# Redesigning a nanobody against an Anaeromassilibacillus HTH protein

The target was an HTH cro/C1-type domain-containing protein from Anaeromassilibacillus.

Target sequence: MKDKVTRDLLRMCQNFRRLRRERGISLEELSKNTLVEESLLQCLEADDVPDAFDVEQFCRMCEYFQIRPSEAFQEPKEANSDRNG

Starting nanobody, numbered sequentially rather than by an antibody scheme: QVQLQESGGGLVQAGGSLRLSCAASGRTDNLLAMGWFRQAPGKEREFVAAILWFIDLTKYVDSVKGRFTISRDNSKNTVYLEMNSLKPEDTAVYYCGANDDYETPLLPRSEPDYWGQGTQVTVSS

Predicted starting complex, target first:
Amino acid sequence: MKDKVTRDLLRMCQNFRRLRRERGISLEELSKNTLVEESLLQCLEADDVPDAFDVEQFCRMCEYFQIRPSEAFQEPKEANSDRNG
Amino acid sequence: QVQLQESGGGLVQAGGSLRLSCAASGRTDNLLAMGWFRQAPGKEREFVAAILWFIDLTKYVDSVKGRFTISRDNSKNTVYLEMNSLKPEDTAVYYCGANDDYETPLLPRSEPDYWGQGTQVTVSS
Repeated sequence: MKDKVTRDLLRMCQNFRRLRRERGISLEELSKNTLVEESLLQCLEADDVPDAFDVEQFCRMCEYFQIRPSEAFQEPKEANSDRNG
Repeated sequence: QVQLQESGGGLVQAGGSLRLSCAASGRTDNLLAMGWFRQAPGKEREFVAAILWFIDLTKYVDSVKGRFTISRDNSKNTVYLEMNSLKPEDTAVYYCGANDDYETPLLPRSEPDYWGQGTQVTVSS
């Protein structure tokens, strides 16, 4: 397993999941607004990033959540996030 | 603000391999993604491959999957396109493109913020 890549992808999943839940967005609503298949979103919710998830879909998620792409990977600097779980 | 310089193009026989390089210079601290596009004579420029600058998340156009590999070397501010099993249909001018973190959508969805000058790849039968 590639440690750095796996760690960064896990952080991405955690951040997208937190943002969705904090804003009260269903997976169905997220899918409609990002054009990411709901099945892929379910994988991300489970910390699984399948090969079908790509750069374009990543960008659509960031646009929807109104975050810069780099913020999807940030750890200690996430504002108002209770990431220490 | 960012300048891109391609190299590595040339003439190769079908089935052969080439590696393209694209070196970035200038204000590279905010690069988000780099990628490759190509334009054959009389056709529109088309997306080939992209990679995020800070993580190996990639995308390829279907016609090159399994044959081309995009990679990056952040210490050299360079992205590479390793092209294997080349076909005459791959003949085109290949352009490097880049986006930074703050301004535009990622390369597969829109025009890059920055372009290189292009490098010719010709695949003979």

Every structure and binding effect described here was computed, and none was measured.

## CDR3 and CDR2 near the target's Cys59, Phe58 and Ser70

The first mutant, L106M/R109M, changed the nanobody's CDR3. Leu106 had packed against the target's Val55 and Cys59, while Arg109 had formed a salt bridge with its Glu63 but also lain near the like charge of its Arg60. Predicted engagement of the target remained about the same, so the starting design stayed. Met106 only grazed Cys59, Met109 made no lasting contact, and the nanobody's Phe54 picked up the target's Ser70. Losing a repulsion along with an attraction may have evened things out.

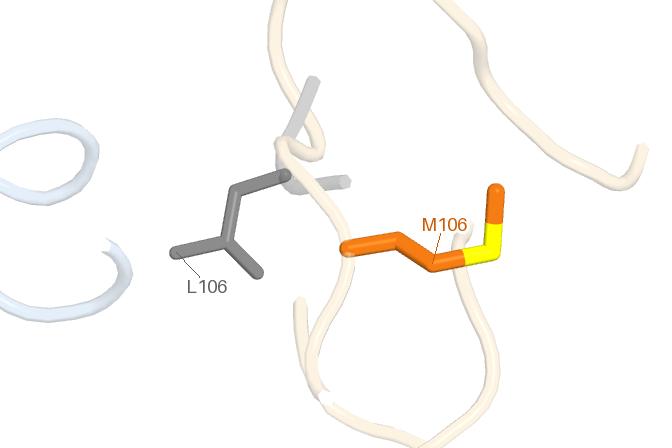
L106M with the old binder laid onto the new pose, the old side chain gray and the new one orange; target residues, blue in the other close-ups, are too distant to be drawn. Each close-up shows one of several predicted models, with close polar atoms joined by dashes; the text goes by what most predictions agree on, which may be fewer bonds.

L57E altered a CDR2 leucine that had rested on the target's Asp54, Val55 and Phe58. Predicted affinity fell below that of the starting design. The mutant could not be placed on the target with confidence, so its contacts were unknown. A carboxylate would probably be a poor fit here, costly to bury against valine and phenylalanine and repelled by the aspartate.

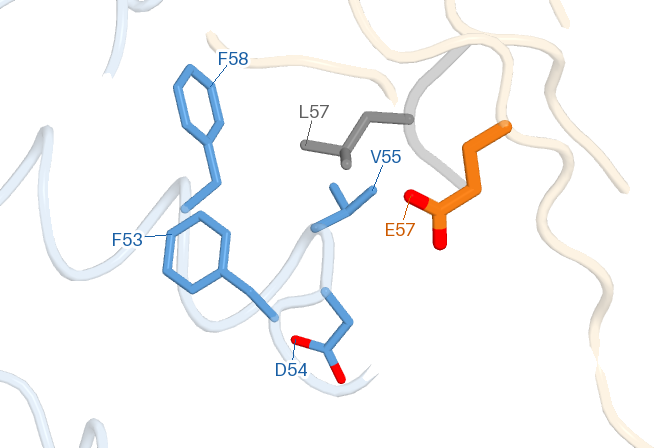
L57E with the target's Phe53, Asp54, Val55 and Phe58.

Next door, D56I replaced a nanobody aspartate that had no consistent contact with the target. Relative to the starting design, it seemed to disfavor complex formation in the model. No reliable pose emerged, and lost contacts could not explain the result. One possibility was loop shape: aspartate adopts turn conformations that are difficult for a β-branched isoleucine.

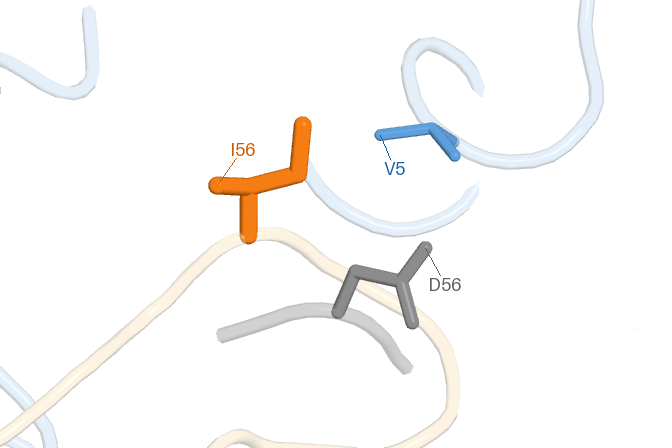
D56I with the target's Val5.

D101L/Y102P returned to CDR3. Asp101 had packed on the target's Ser70 and hydrogen-bonded to both its side chain and backbone, while Tyr102 had leaned on the target's Arg68. With this pair installed, the nanobody was predicted to be an inferior binder. Its position on the target was uncertain. Leucine cannot make aspartate's side-chain hydrogen bonds, and proline restricts the backbone, so either substitution could have been responsible.

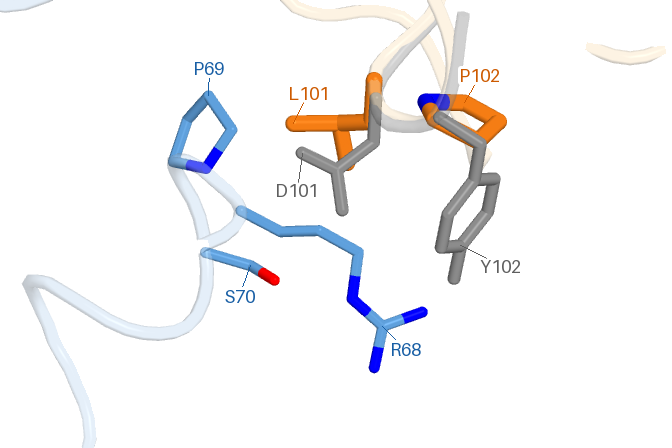
D101L/Y102P with the target's Arg68, Pro69 and Ser70.

Y102R/P105I changed the same tyrosine beside Arg68, along with a nanobody proline that had brushed the target's Cys59 and Glu63. With both in place, predicted binding was about the same as for the starting design, which was kept. The model found no convincing pose, however, making this only weak evidence that the two positions tolerated change.

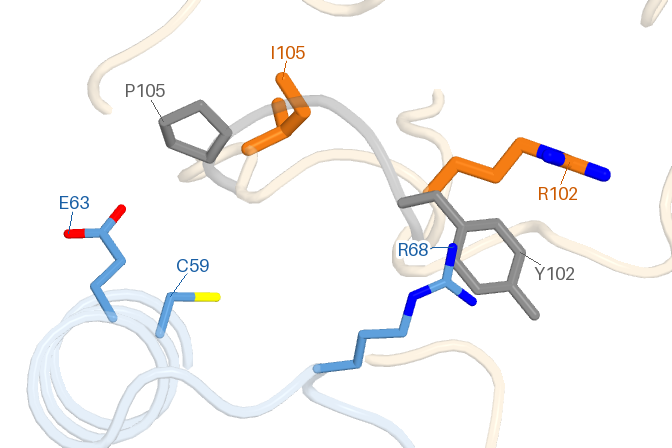
Y102R/P105I with the target's Cys59, Glu63 and Arg68.

## The surfaces around the target's Phe73 and Val55

L32M/I55V combined substitutions in CDR1 and CDR2. Leu32 had packed on the target's Pro69, and Ile55 on its Asp8, Leu9 and Phe73. In the computational screen, the pair was predicted to strengthen binding, and it became the best design so far.

Met32 kept Pro69 and also reached the target's Ser70 and Phe73. The nanobody's new Val55 retained the isoleucine's partners despite being smaller, while its Leu57 lost contact with the target's Val55. Methionine's longer, flexible side chain plausibly covered more of the helical surface, but neither substitution was tested alone.

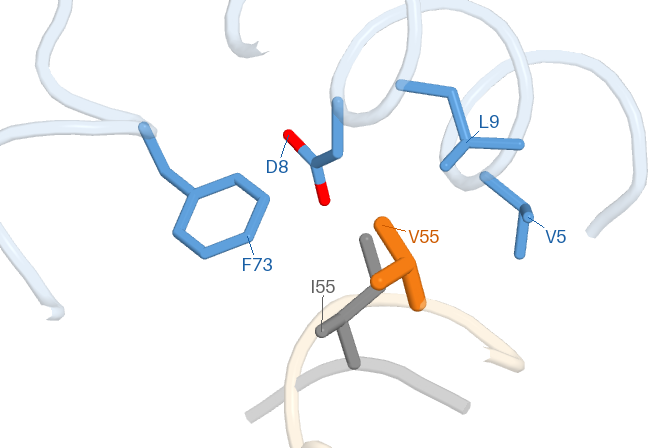
I55V with the target's Val5, Asp8, Leu9 and Phe73.

On that new background, T58G/L107R changed two nanobody residues near the target's Val55. Thr58 had shared a backbone-to-backbone hydrogen bond with it, and Leu107 had touched it lightly. Predicted engagement of the target waned sharply, and no dependable pose was found. Glycine can still make that hydrogen bond, but its flexibility may have loosened the backbone presenting it. Arginine may also have been too long or too polar for its surroundings.

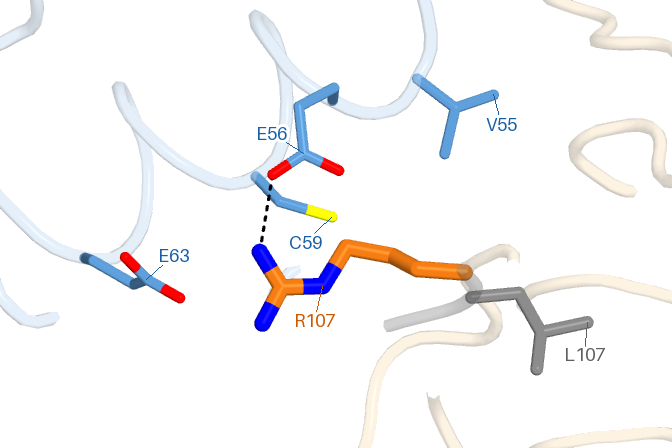
L107R with the target's Val55, Glu56, Cys59 and Glu63.

L52F/L107R paired the same arginine with a substitution at CDR2's Leu52, which had packed on the target's Val55 and Phe58. Predicted affinity stood far below that of the best design so far, again without a trustworthy pose. Appearing in both large losses made L107R a suspect, even with the target's acidic Glu56 and Glu63 nearby. It was never isolated, though, and a phenylalanine ring could also have overfilled the space at position 52.

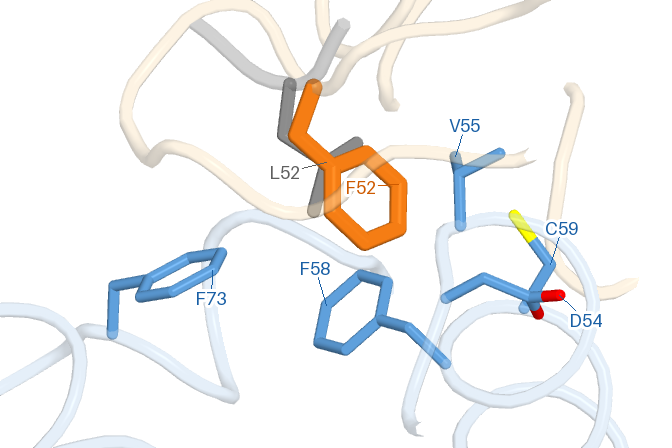
L52F with the target's Asp54, Val55, Phe58, Cys59 and Phe73.

In F54A/L106N, the nanobody gave up Phe54, which had lain against the target's Phe73, and Leu106, which by then packed on its Cys59 and Pro69. Relative to the best design so far, the pair seemed to leave modelled complex formation unaffected, and it was not adopted. Ala54 still reached Phe73, whereas Asn106 merely skimmed the target's Glu63. Unless opposing effects cancelled, neither the aromatic ring nor the leucine was essential.

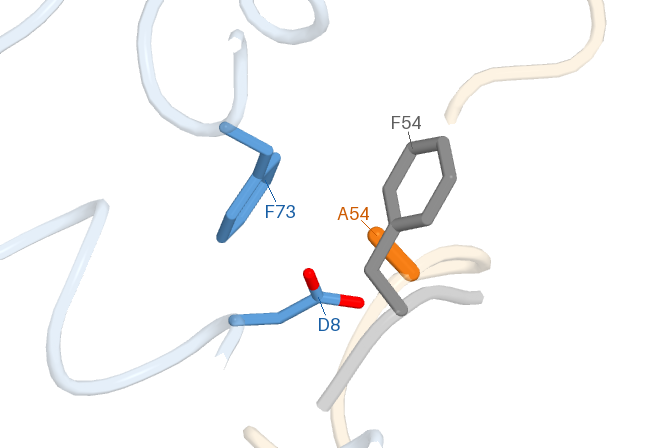
F54A with the target's Asp8 and Phe73.

L57F/K59I lay entirely in CDR2. In the current design, Leu57 had packed on the target's Phe53 and Phe58, and Lys59 had formed salt bridges with its Asp54 and Glu56. With these substitutions installed, the nanobody was expected to be a poorer binder.

Phe57 kept both aromatic partners and extended to the target's Leu9, Met12 and Val49. Ile59 packed on the target's Val55 and Glu56 but could form no salt bridge, and the nanobody's Pro105 lost its packing on Glu63. The extra hydrophobic contact may not have repaid the loss of charge pairing, or the larger ring may itself have fitted badly.

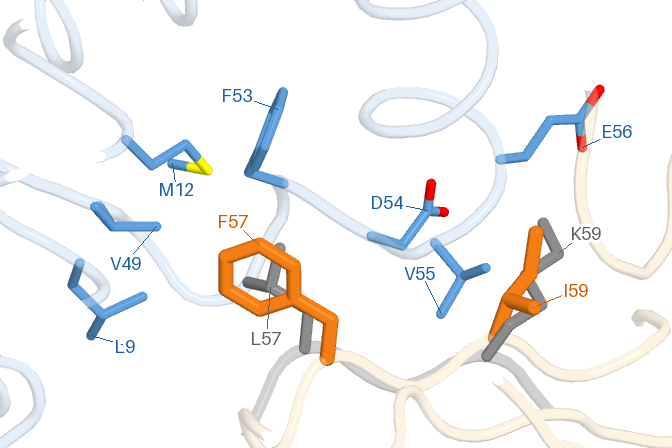
L57F/K59I with the target's Leu9, Met12, Val49, Phe53, Asp54, Val55 and Glu56.

F54I revisited the nanobody phenylalanine that rested on the target's Phe73, this time alone. With isoleucine in place, predicted binding was stronger than for the best design so far, and the substitution was carried forward.

Ile54 held on to Phe73 and added the target's Asp8. The nanobody's Leu52 now reached Phe73 as well, and its Arg109 packed against the target's Arg60. A compact, branched side chain may have let CDR2 settle more closely than the ring allowed. That would fit the earlier alanine mutant, which shed the bulk but offered less surface for packing.

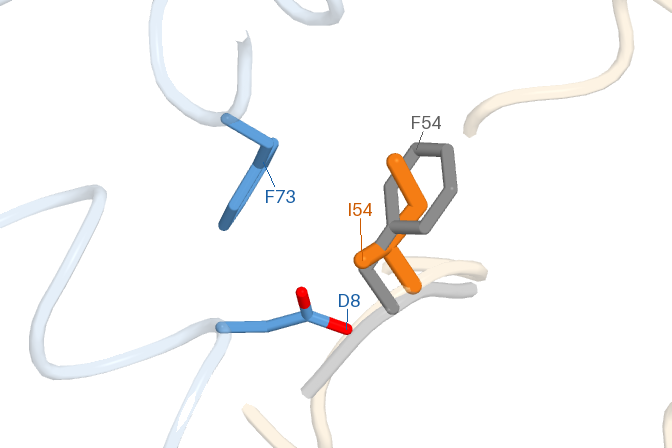
F54I with the target's Asp8 and Phe73.

A33I/D56G changed two nanobody residues with little direct involvement. Ala33 in CDR1 had made no stable contact, and Asp56 by then only grazed the target's Val5. The screen predicted that the pair would strengthen binding, making it the best design so far.

Ile33 reached the target's Val55, a natural hydrophobic partner, while Gly56 made no lasting contact. In CDR3, Thr104 gained packing on the target's Glu63, Leu106 lost it on Pro69, and Arg109 lost it on Glu56. Isoleucine may have filled a gap, and glycine may have eased the CDR2 turn, consistent with the earlier predicted loss from D56I. Their separate contributions were unknown.

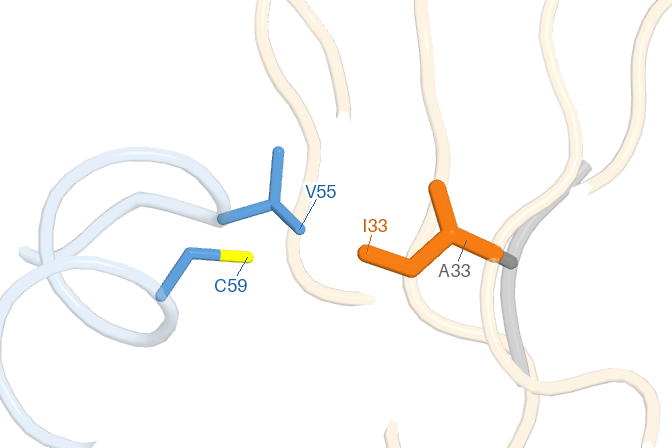
A33I with the target's Val55 and Cys59.

## CDR3 beside the target's Glu63 and Arg68

T104H/L107I replaced the nanobody's Thr104, now resting on the target's Glu63, and its Leu107, which no longer had a regular partner. Predicted engagement persisted essentially unchanged, and the mutant was set aside. His104 made only glancing contact with Glu63, as did Ile107 with the target's Cys59, while Arg109 regained its packing on Glu56. Such small exchanges probably left little net effect.

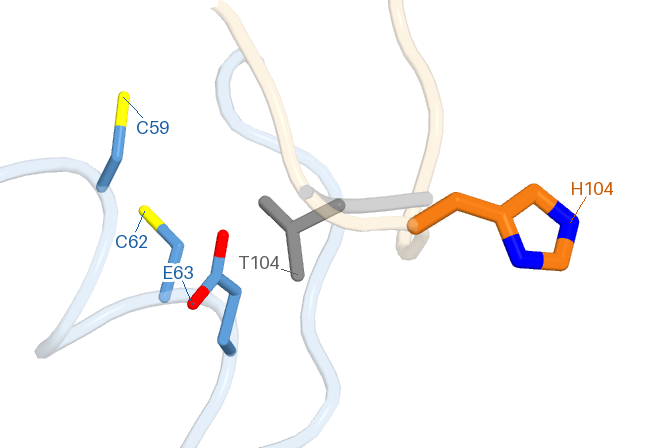
T104H with the target's Cys59, Cys62 and Glu63.

P105I was then tried alone, at a nanobody proline that by now had no steady contact with the target. Predicted affinity stood level with that of the best design so far, so the proline stayed. Ile105 just reached the target's Glu63, apparently burying too little surface to matter.

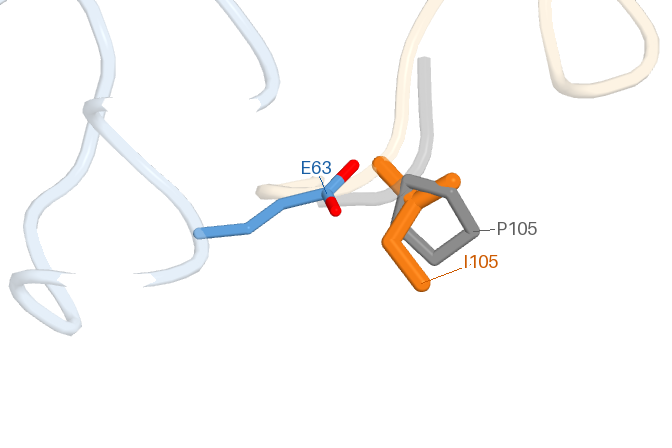
P105I with the target's Glu63.

Y102L/T104L put leucines in place of the nanobody's Tyr102, which only brushed the target's Arg68 and Pro69, and Thr104, which packed on its Glu63. Relative to the best design so far, modelled complex formation seemed unaffected, and neither substitution was kept. Each leucine reproduced its predecessor's contacts. Added hydrophobicity probably had little to offer beside these charged residues.

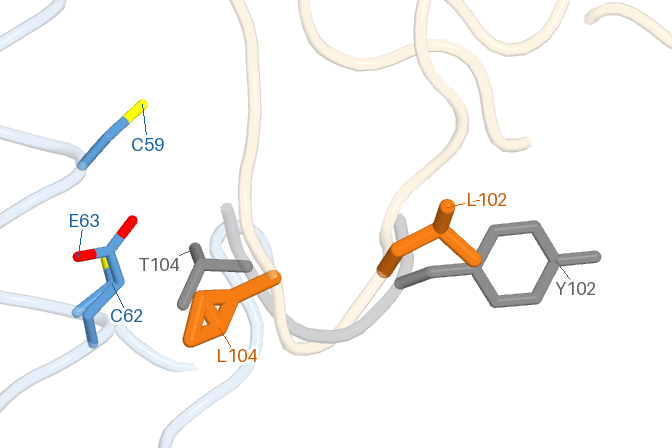
Y102L/T104L with the target's Cys59, Cys62 and Glu63.

Y102D/P108S again changed the tyrosine lying loosely against Arg68 and Pro69, together with the nanobody's Pro108, which had packed on the target's Glu56. With both installed, the nanobody was predicted to be a roughly equivalent binder, and the pair was not retained. Asp102 made only slight contact with Arg68, with no salt bridge, and Ser108 had no persistent partner. The nanobody's Thr104 and Arg109 also lost their packing on Glu63 and Arg60, respectively, suggesting that these contacts contributed little.

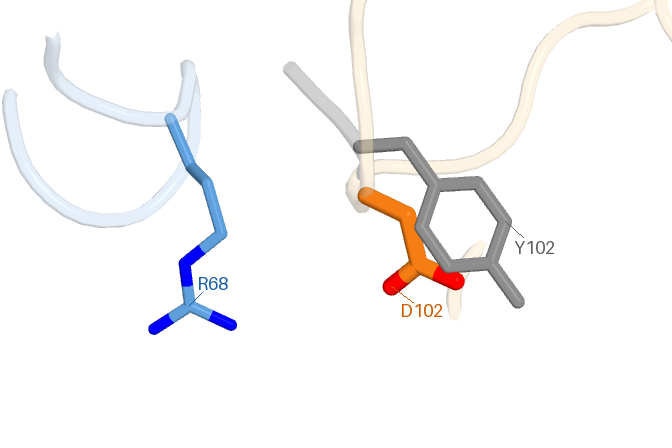
Y102D with the target's Arg68.

## The interface as a whole

The best design overall carried L32M/A33I/F54I/I55V/D56G, all in CDR1 and CDR2. It was predicted to bind far better than the starting nanobody, and its interface was modelled with confidence.

Final sequence: QVQLQESGGGLVQAGGSLRLSCAASGRTDNLMIMGWFRQAPGKEREFVAAILWIVGLTKYVDSVKGRFTISRDNSKNTVYLEMNSLKPEDTAVYYCGANDDYETPLLPRSEPDYWGQGTQVTVSS

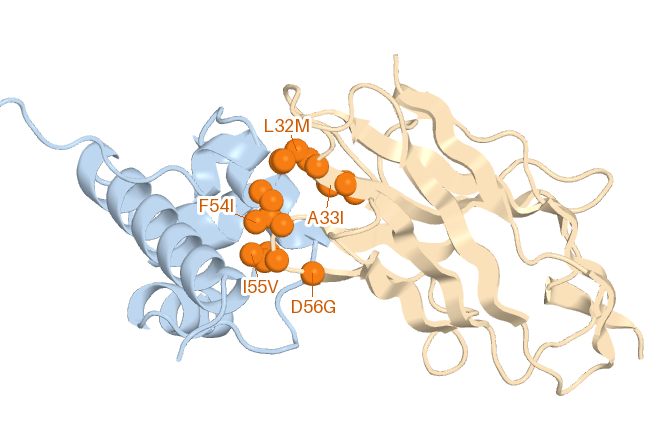
The final complex, with the target pale blue, the binder pale orange and the side chains that differ from the start shown as orange spheres.

For this target, the predictions favored well-fitted aliphatic side chains over its hydrophobic surface. The nanobody's Leu52, Ile54 and Val55 gathered around the target's Phe73, with Val55 also reaching Leu9. Its Leu57 lay against the target's Phe53 and Phe58, Ile33 against the target's Val55, and Met32 against Pro69 and Ser70. The clearest single lesson was the preference for isoleucine over phenylalanine at nanobody position 54.

The favored designs also kept three polar anchors: Lys59 paired with the target's Asp54 and Glu56, Asp101 hydrogen-bonded to its Ser70, and the Thr58 backbone bonded to its Val55. Mutants altering these fared worse in the predictions, though each carried a second substitution. Nanobody position 56 appeared to suit a turn-friendly glycine or aspartate, while positions 102, 104, 105, 106, 108 and 109 accepted various changes without predicted gain.

The predictions argued most directly against glutamate at nanobody position 57 and isoleucine at 56. On evidence from paired substitutions only, they also discouraged arginine at 107, proline at 102 and phenylalanine at 52 or 57.